# Reading a minibinder's interface with CcdA

How can a small helical protein grip a surface where charged side chains, small nonpolar groups and exposed backbone lie side by side? Polar groups give up water when buried and need new partners, while nonpolar ones need a close fit. This site on cytochrome c biogenesis protein CcdA poses both problems to an 88-residue minibinder.

Target sequence: MDKPGYVVILVTASGQAEAERIRKALLEQRRAACVNIVPGVNSAYWWQGNLESGEETLLMIKTRTSQIDEIVSLVKQVDSYTVPEIIALPIIGGNPDYLAWVDREVI

Starting binder: GELERLIREALEAIKAAREFAEAYKAEPGGAGELIEVMDELKYYYRQVGRLEKIESVDPELLREFYEEYEKAMEELVELLVKERRENQ

The predicted pose of the binder on its target:
Amino acid sequence: MDKPGYVVILVTASGQAEAERIRKALLEQRRAACVNIVPGVNSAYWWQGNLESGEETLLMIKTRTSQIDEIVSLVKQVDSYTVPEIIALPIIGGNPDYLAWVDREVI
Amino acid sequence: GELERLIREALEAIKAAREFAEAYKAEPGGAGELIEVMDELKYYYRQVGRLEKIESVDPELLREFYEEYEKAMEELVELLVKERRENQ
Repeated sequence: MDKPGYVVILVTASGQAEAERIRKALLEQRRAACVNIVPGVNSAYWWQGNLESGEETLLMIKTRTSQIDEIVSLVKQVDSYTVPEIIALPIIGGNPDYLAWVDREVI
Repeated sequence: GELERLIREALEAIKAAREFAEAYKAEPGGAGELIEVMDELKYYYRQVGRLEKIESVDPELLREFYEEYEKAMEELVELLVKERRENQ
């Protein structure tokens, strides 16, 4: 069954202030209907051959699939990381009233 | 030490970035100019974060850096968002 695409885009930011700047930018441009910020993400990853770790902040961005490219572009410009984590996960279903609301709030 | 010198250099770059932002408001250019300035500040942010893990500095100086960095980035991002809206 093919449906209009909705996604959750996961973005990591270096901290709360950066996450809030990203959220403000996305909402003001109507690129997303809702952006959750989850602090206190304990991350470990390989970087330039070294195992590194740190505390990060996660954004969960709810929007239409059609917005992915523009959101990636904006986040890359604002995010402080050299290679920012930006990945989209499909929403395969859900409360239709909620998804209709997402559709109405996004350009 | 190295971290203190980096922070003082970064604070000068931040001051210049805020002056650039004021000039940009009066005579806007393109998004590229904004992105270049933001990238310079993000470079300092990454280097301060790296050195902070291995070196100590006056906590007040460090707090000043993060406060000034966040103020500058907020201003620059606001200009970037405005430019993107006006050029859509």

All structures and shifts in binding described here are computed, not measured. The binder faces the target with helices 2 and 3. Each mutant is made from, and compared with, the working design, meaning the best so far.

## The middle of the interface

What does Lys42→Arg do in binder helix 2? It is predicted to impair binding severely, so lysine stays. Lys42 hydrogen-bonds to the backbone of target Gln77 and Asp79, where a helix runs into a loop, and rests against target Ser80. The mutant cannot be placed reliably. Arginine keeps the charge, but its broad, flat tip may fit these backbone oxygens poorly.

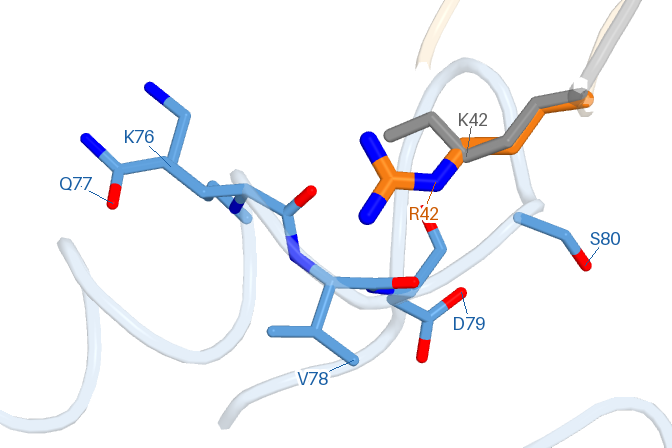
Lys42→Arg overlaid on the earlier pose, with the old side chain gray, the new one orange and target residues Lys76 to Ser80 blue. Each close-up shows one of several predicted models, with close polar atoms joined by dashes; some don't hold up in repeat predictions, and the text doesn't count them.

How does Val77→Trp fare in binder helix 3? Predicted binding is greatly impaired, and valine is kept. Val77 sits against target Arg21 and Val78, whereas the mutant has no dependable bound arrangement. A space suited to valine probably cannot hold tryptophan's two rings.

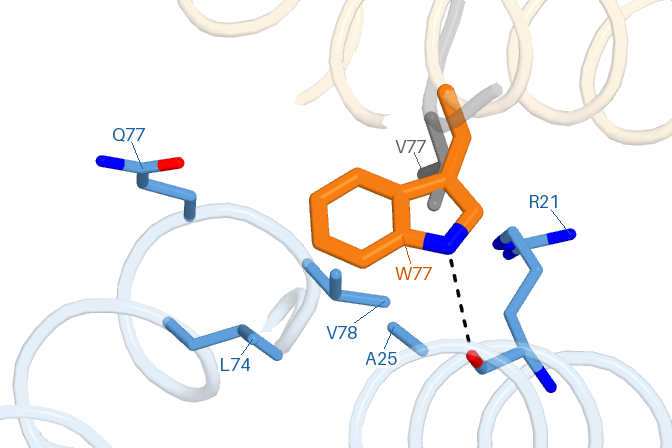
Val77→Trp among target Arg21, Ala25, Leu74, Gln77 and Val78.

What follows from Glu70→Asp, earlier in helix 3? This edit is predicted to improve binding greatly and enters the working design. Binder Glu70 touches target Ala17 and forms a salt bridge with target Arg21. Aspartate keeps only the bridge, while binder Gln88 gains a hydrogen bond to target Arg31. The shorter acid may hold the charge pair with less flexibility to lose, though the contacts alone hardly explain so large a gain.

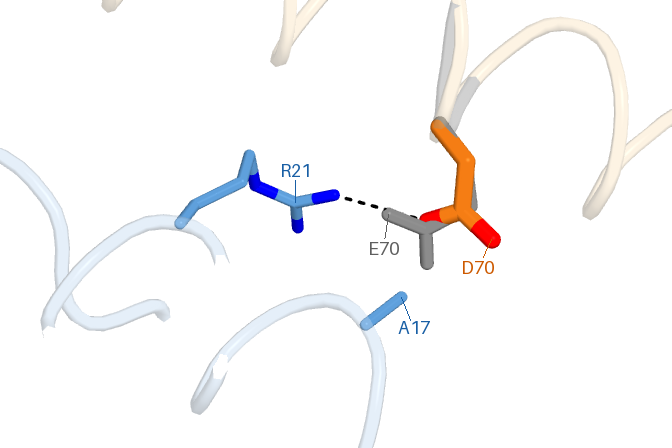
Glu70→Asp beside target Ala17 and Arg21.

## Helix 2 and its surroundings

What happens when Lys53→Ser in helix 2 accompanies Tyr69→Trp in helix 3? Together they are predicted to impair binding sharply, and neither is kept. Binder Lys53 hydrogen-bonds to the backbone of target Ser53, and binder Tyr69 grazes target Arg21 and Ser80. No trustworthy complex emerges for the mutant. The lost reach of lysine, the larger ring or both could be responsible.

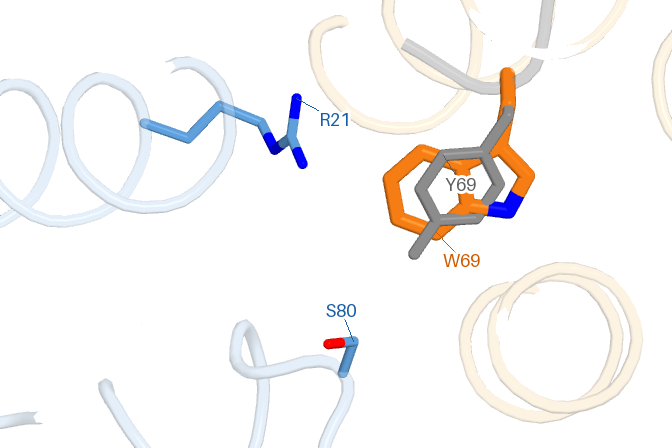
Tyr69→Trp near target Arg21 and Ser80.

Where does Arg46→Thr in helix 2 leave the binder? Modelled binding is heavily impaired, so arginine remains. Arg46 hydrogen-bonds to target Thr82 and to the backbone of target Ser80. The mutant's placement is uncertain, but threonine is probably too short to reach this loop.

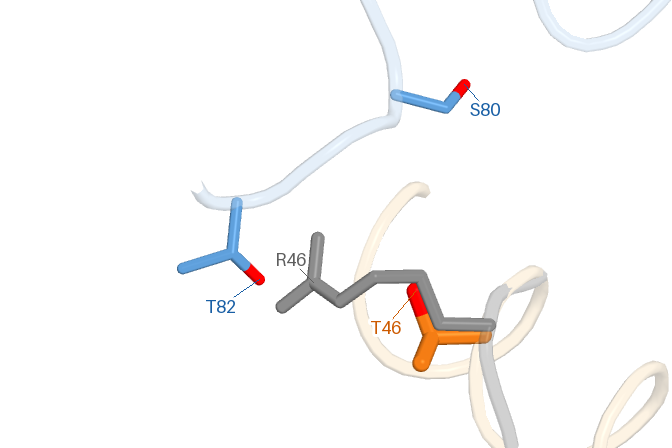
Arg46→Thr with target Ser80 and Thr82.

What comes of pairing Glu33→Lys with Met38→Ile, both in helix 2? The pair is predicted to impair binding and is dropped. Binder position 33 has no consistent target contact with either residue. Met38 brushes target Gln77 and Val78, isoleucine brushes only Gln77, and binder Lys42 gains contact with target Asp79. These small shifts do not separate the effect of reversing a charge from that of introducing a branched side chain.

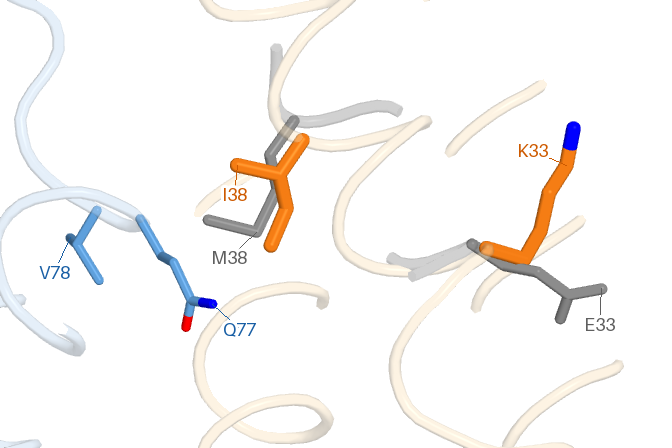
Met38→Ile and Glu33→Lys, with target Gln77 and Val78.

What does Lys42→Arg do now that the binder carries Asp70? Again it is predicted to impair binding severely, and lysine stays. Lys42 makes the same backbone bonds to target Gln77 and Asp79, and the mutant again lacks a credible docking position. Seeing this in two backgrounds suggests that positive charge alone is insufficient here.

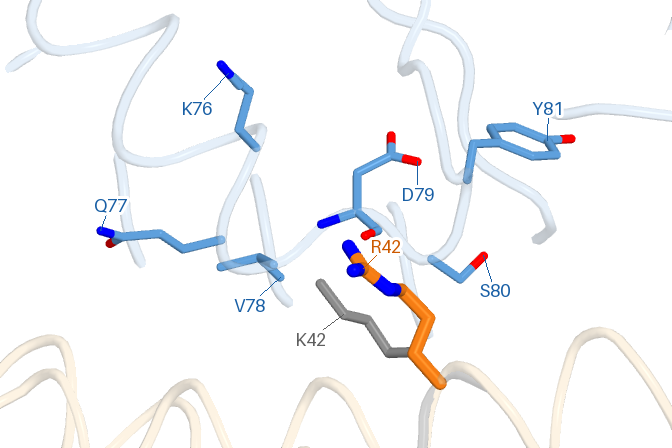
Lys42→Arg superimposed on the earlier pose, beside target residues Lys76 to Tyr81.

## The C-terminal stretch of helix 3

How does Arg85→Leu, near the binder's end, turn out? It improves predicted binding and is carried forward. Arginine only skims target Glu28 and Gln29, while leucine settles against Gln29. Binder Met38 also gains packing with target Val78, although binder Gln88 loses its bond to target Arg31. Glutamine has methylene groups as well as a polar tip, which may explain why a nonpolar neighbor suits it.

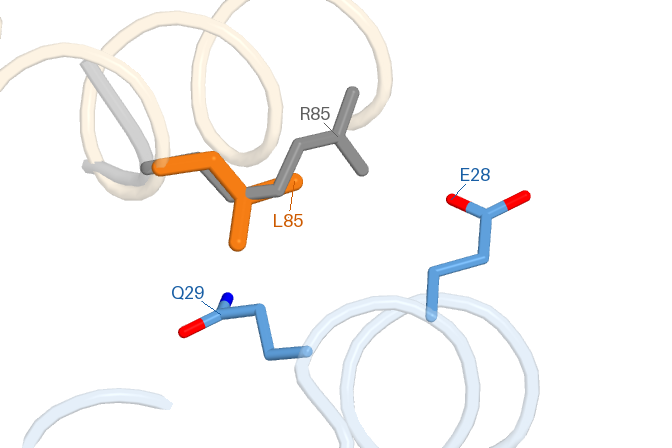
Arg85→Leu next to target Glu28 and Gln29.

What is the effect of Leu80→Arg? Binding is expected to be strongly impaired, so leucine remains. Binder Leu80 lies against target Gln77, which arginine scarcely meets. Binder Arg84 also loses its hydrogen bond to that glutamine, and binder Met38 its packing with target Val78. A long, charged side chain here seems to unsettle the surrounding patch.

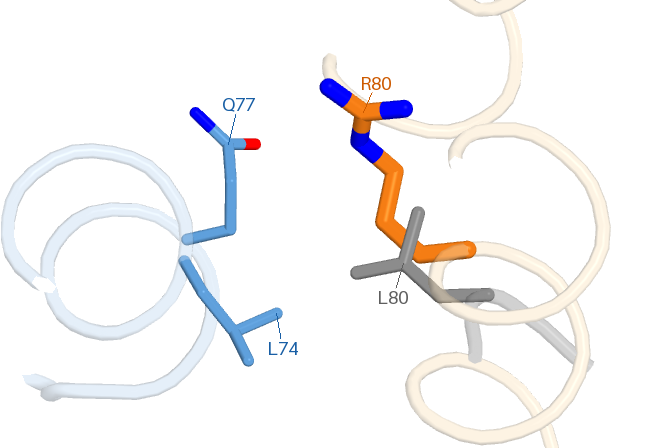
Leu80→Arg beside target Leu74 and Gln77.

What if Glu74→Asp and Arg84→Ser are made together? This mutant is predicted to improve binding and becomes the working design. Binder Glu74 hardly touches target Arg21, but Asp74 forms a salt bridge with it. That arginine also gains a backbone hydrogen bond with binder Asp70 and packing with binder Val77.

Meanwhile, binder Ser84 keeps a hydrogen bond to target Gln29 but gives up Arg84's other target contacts: a hydrogen bond to Gln77, packing with Gln29 and Leu74, and a salt bridge with Glu70. Gains around target Arg21 may outweigh these losses, but neither edit is tested alone.

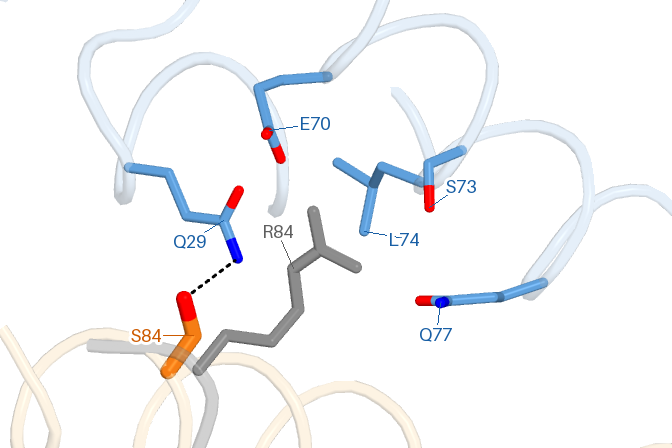
Arg84→Ser among target Gln29, Glu70, Leu74 and Gln77.

How does the binder respond to Val81→Leu? Predicted binding is impaired, and valine is retained. Val81 touches target Ala25, while leucine reaches both Ala25 and Gln29. However, binder Glu78 now lies close to target Glu28, and repulsion between these acids may cost more than the added packing returns.

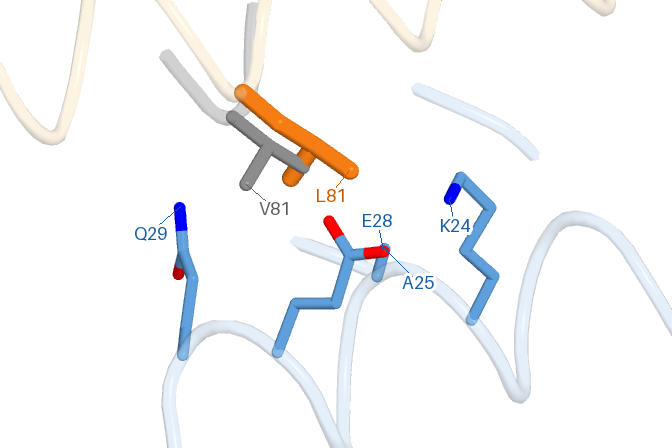
Val81→Leu facing target Lys24, Ala25, Glu28 and Gln29.

## Around target Arg21, Gln29 and Ser80

What results from Lys53→Tyr in helix 2 with Asp70→Phe in helix 3? The combination is predicted to impair binding greatly and is set aside. Binder Lys53 now only grazes target Glu52, whereas binder Asp70 holds target Arg21 by a salt bridge and a backbone hydrogen bond. The mutant has no reliable bound structure. Losing the acid is a plausible cause, though the tyrosine may contribute.

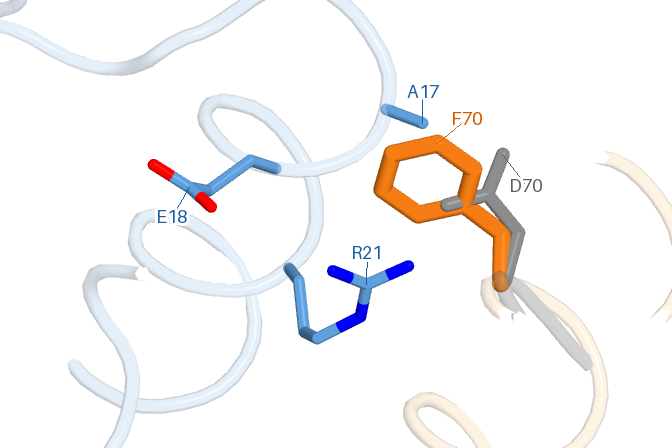
Asp70→Phe overlaid on the earlier pose, near target Ala17, Glu18 and Arg21.

What about Asp74→Pro within helix 3? Computed binding is drastically impaired, so aspartate stays. Binder Asp74 forms a salt bridge with target Arg21, and the mutant cannot be positioned with confidence. Proline lacks both the charge and the backbone amide hydrogen that a helix uses, so it may disturb the contact and the helix alike.

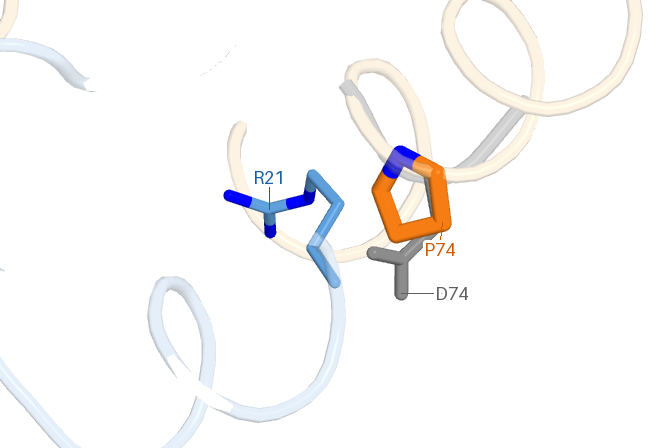
Asp74→Pro laid over the earlier pose, beside target Arg21.

How do Met38→Ile in helix 2 and Leu85→Arg in helix 3 perform together? They are predicted to impair binding, and both are discarded. Binder Met38 and Leu85 rest against target Val78 and Gln29, respectively, while their replacements merely brush target Gln77 and Glu28. Binder Lys42 gains contact with target Asp79. The result fits the earlier preference for leucine at 85, but isoleucine's own share remains unknown.

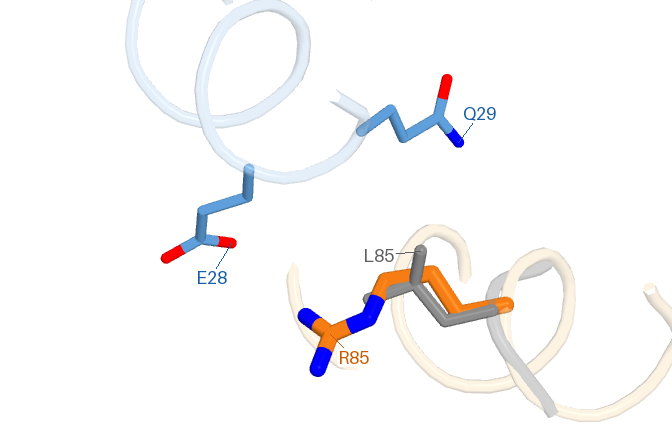
Leu85→Arg alongside target Glu28 and Gln29.

What does Lys42→Tyr bring to helix 2? It severely impairs predicted binding, leaving the working design unchanged. Lys42 now bonds to the backbone of target Lys76, Gln77 and Asp79 and lies against target Ser80. Tyrosine, like arginine, yields no convincing complex. Both results suggest a site suited to a slender chain with a compact ammonium tip.

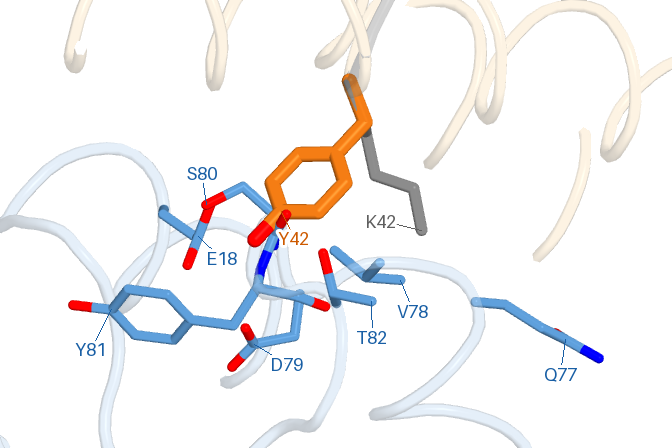
Lys42→Tyr superimposed on the earlier pose, with target Glu18 and Gln77 to Thr82.

What happens with Tyr45→Leu in helix 2 plus Leu80→Gln in helix 3? Binding is predicted to be greatly impaired, and neither edit is adopted. Binder Tyr45 hydrogen-bonds to target Ser14 and presses against Ser14 and Ser80, while binder Leu80 meets target Gln77. The mutant's position is unresolved. One edit removes a ring and its hydroxyl, the other makes a nonpolar contact polar, and either could matter.

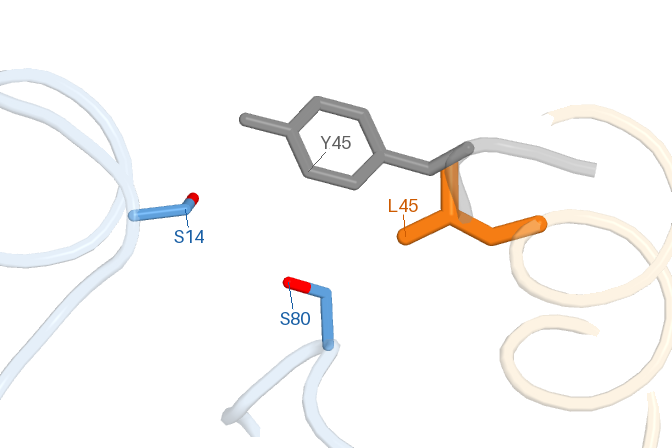
Tyr45→Leu near target Ser14 and Ser80.

## The whole interface

The best design carries Glu70→Asp, Glu74→Asp, Arg84→Ser and Arg85→Leu, which together are predicted to improve binding greatly over the start.

Final binder: GELERLIREALEAIKAAREFAEAYKAEPGGAGELIEVMDELKYYYRQVGRLEKIESVDPELLREFYEEYDKAMDELVELLVKESLENQ

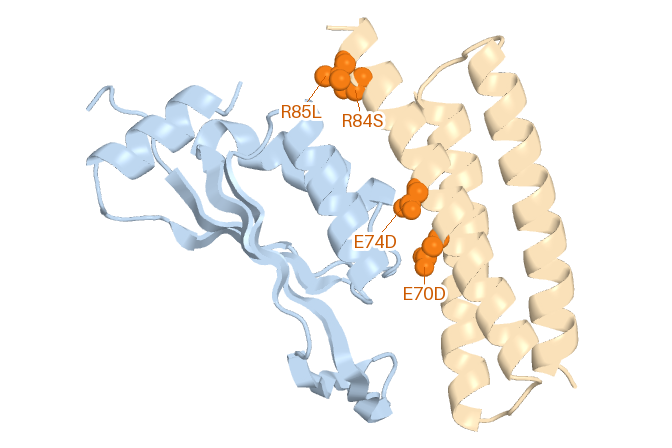
The final complex, with the target pale blue, the binder pale orange and side chains that differ from the start as orange spheres.

On binder helix 2, the predictions favor long hydrogen-bond donors facing the target backbone: lysine at 42 and arginine at 46. Binder Tyr45 adds a bond to target Ser14, and binder Ile35 and Met38 cover target Gln77 and Val78, though none of these three binder residues is tested alone.

On helix 3, they favor short acids at 70 and 74 around target Arg21, with the clearest evidence for Asp70. Nonpolar side chains of modest size supply the packing: binder Met73 and Val77 against target Arg21, and binder Leu80, Val81 and Leu85 against target Gln77, Ala25 and Gln29, respectively. Binder Ser84 offers that last glutamine a small polar partner.

The predictions argue against broad side chains at binder position 42, a short one at 46, extra bulk at 77 or 81, positive charge at 80 and proline at 74. Across this site, they favor matching a side chain's length and shape as carefully as its charge.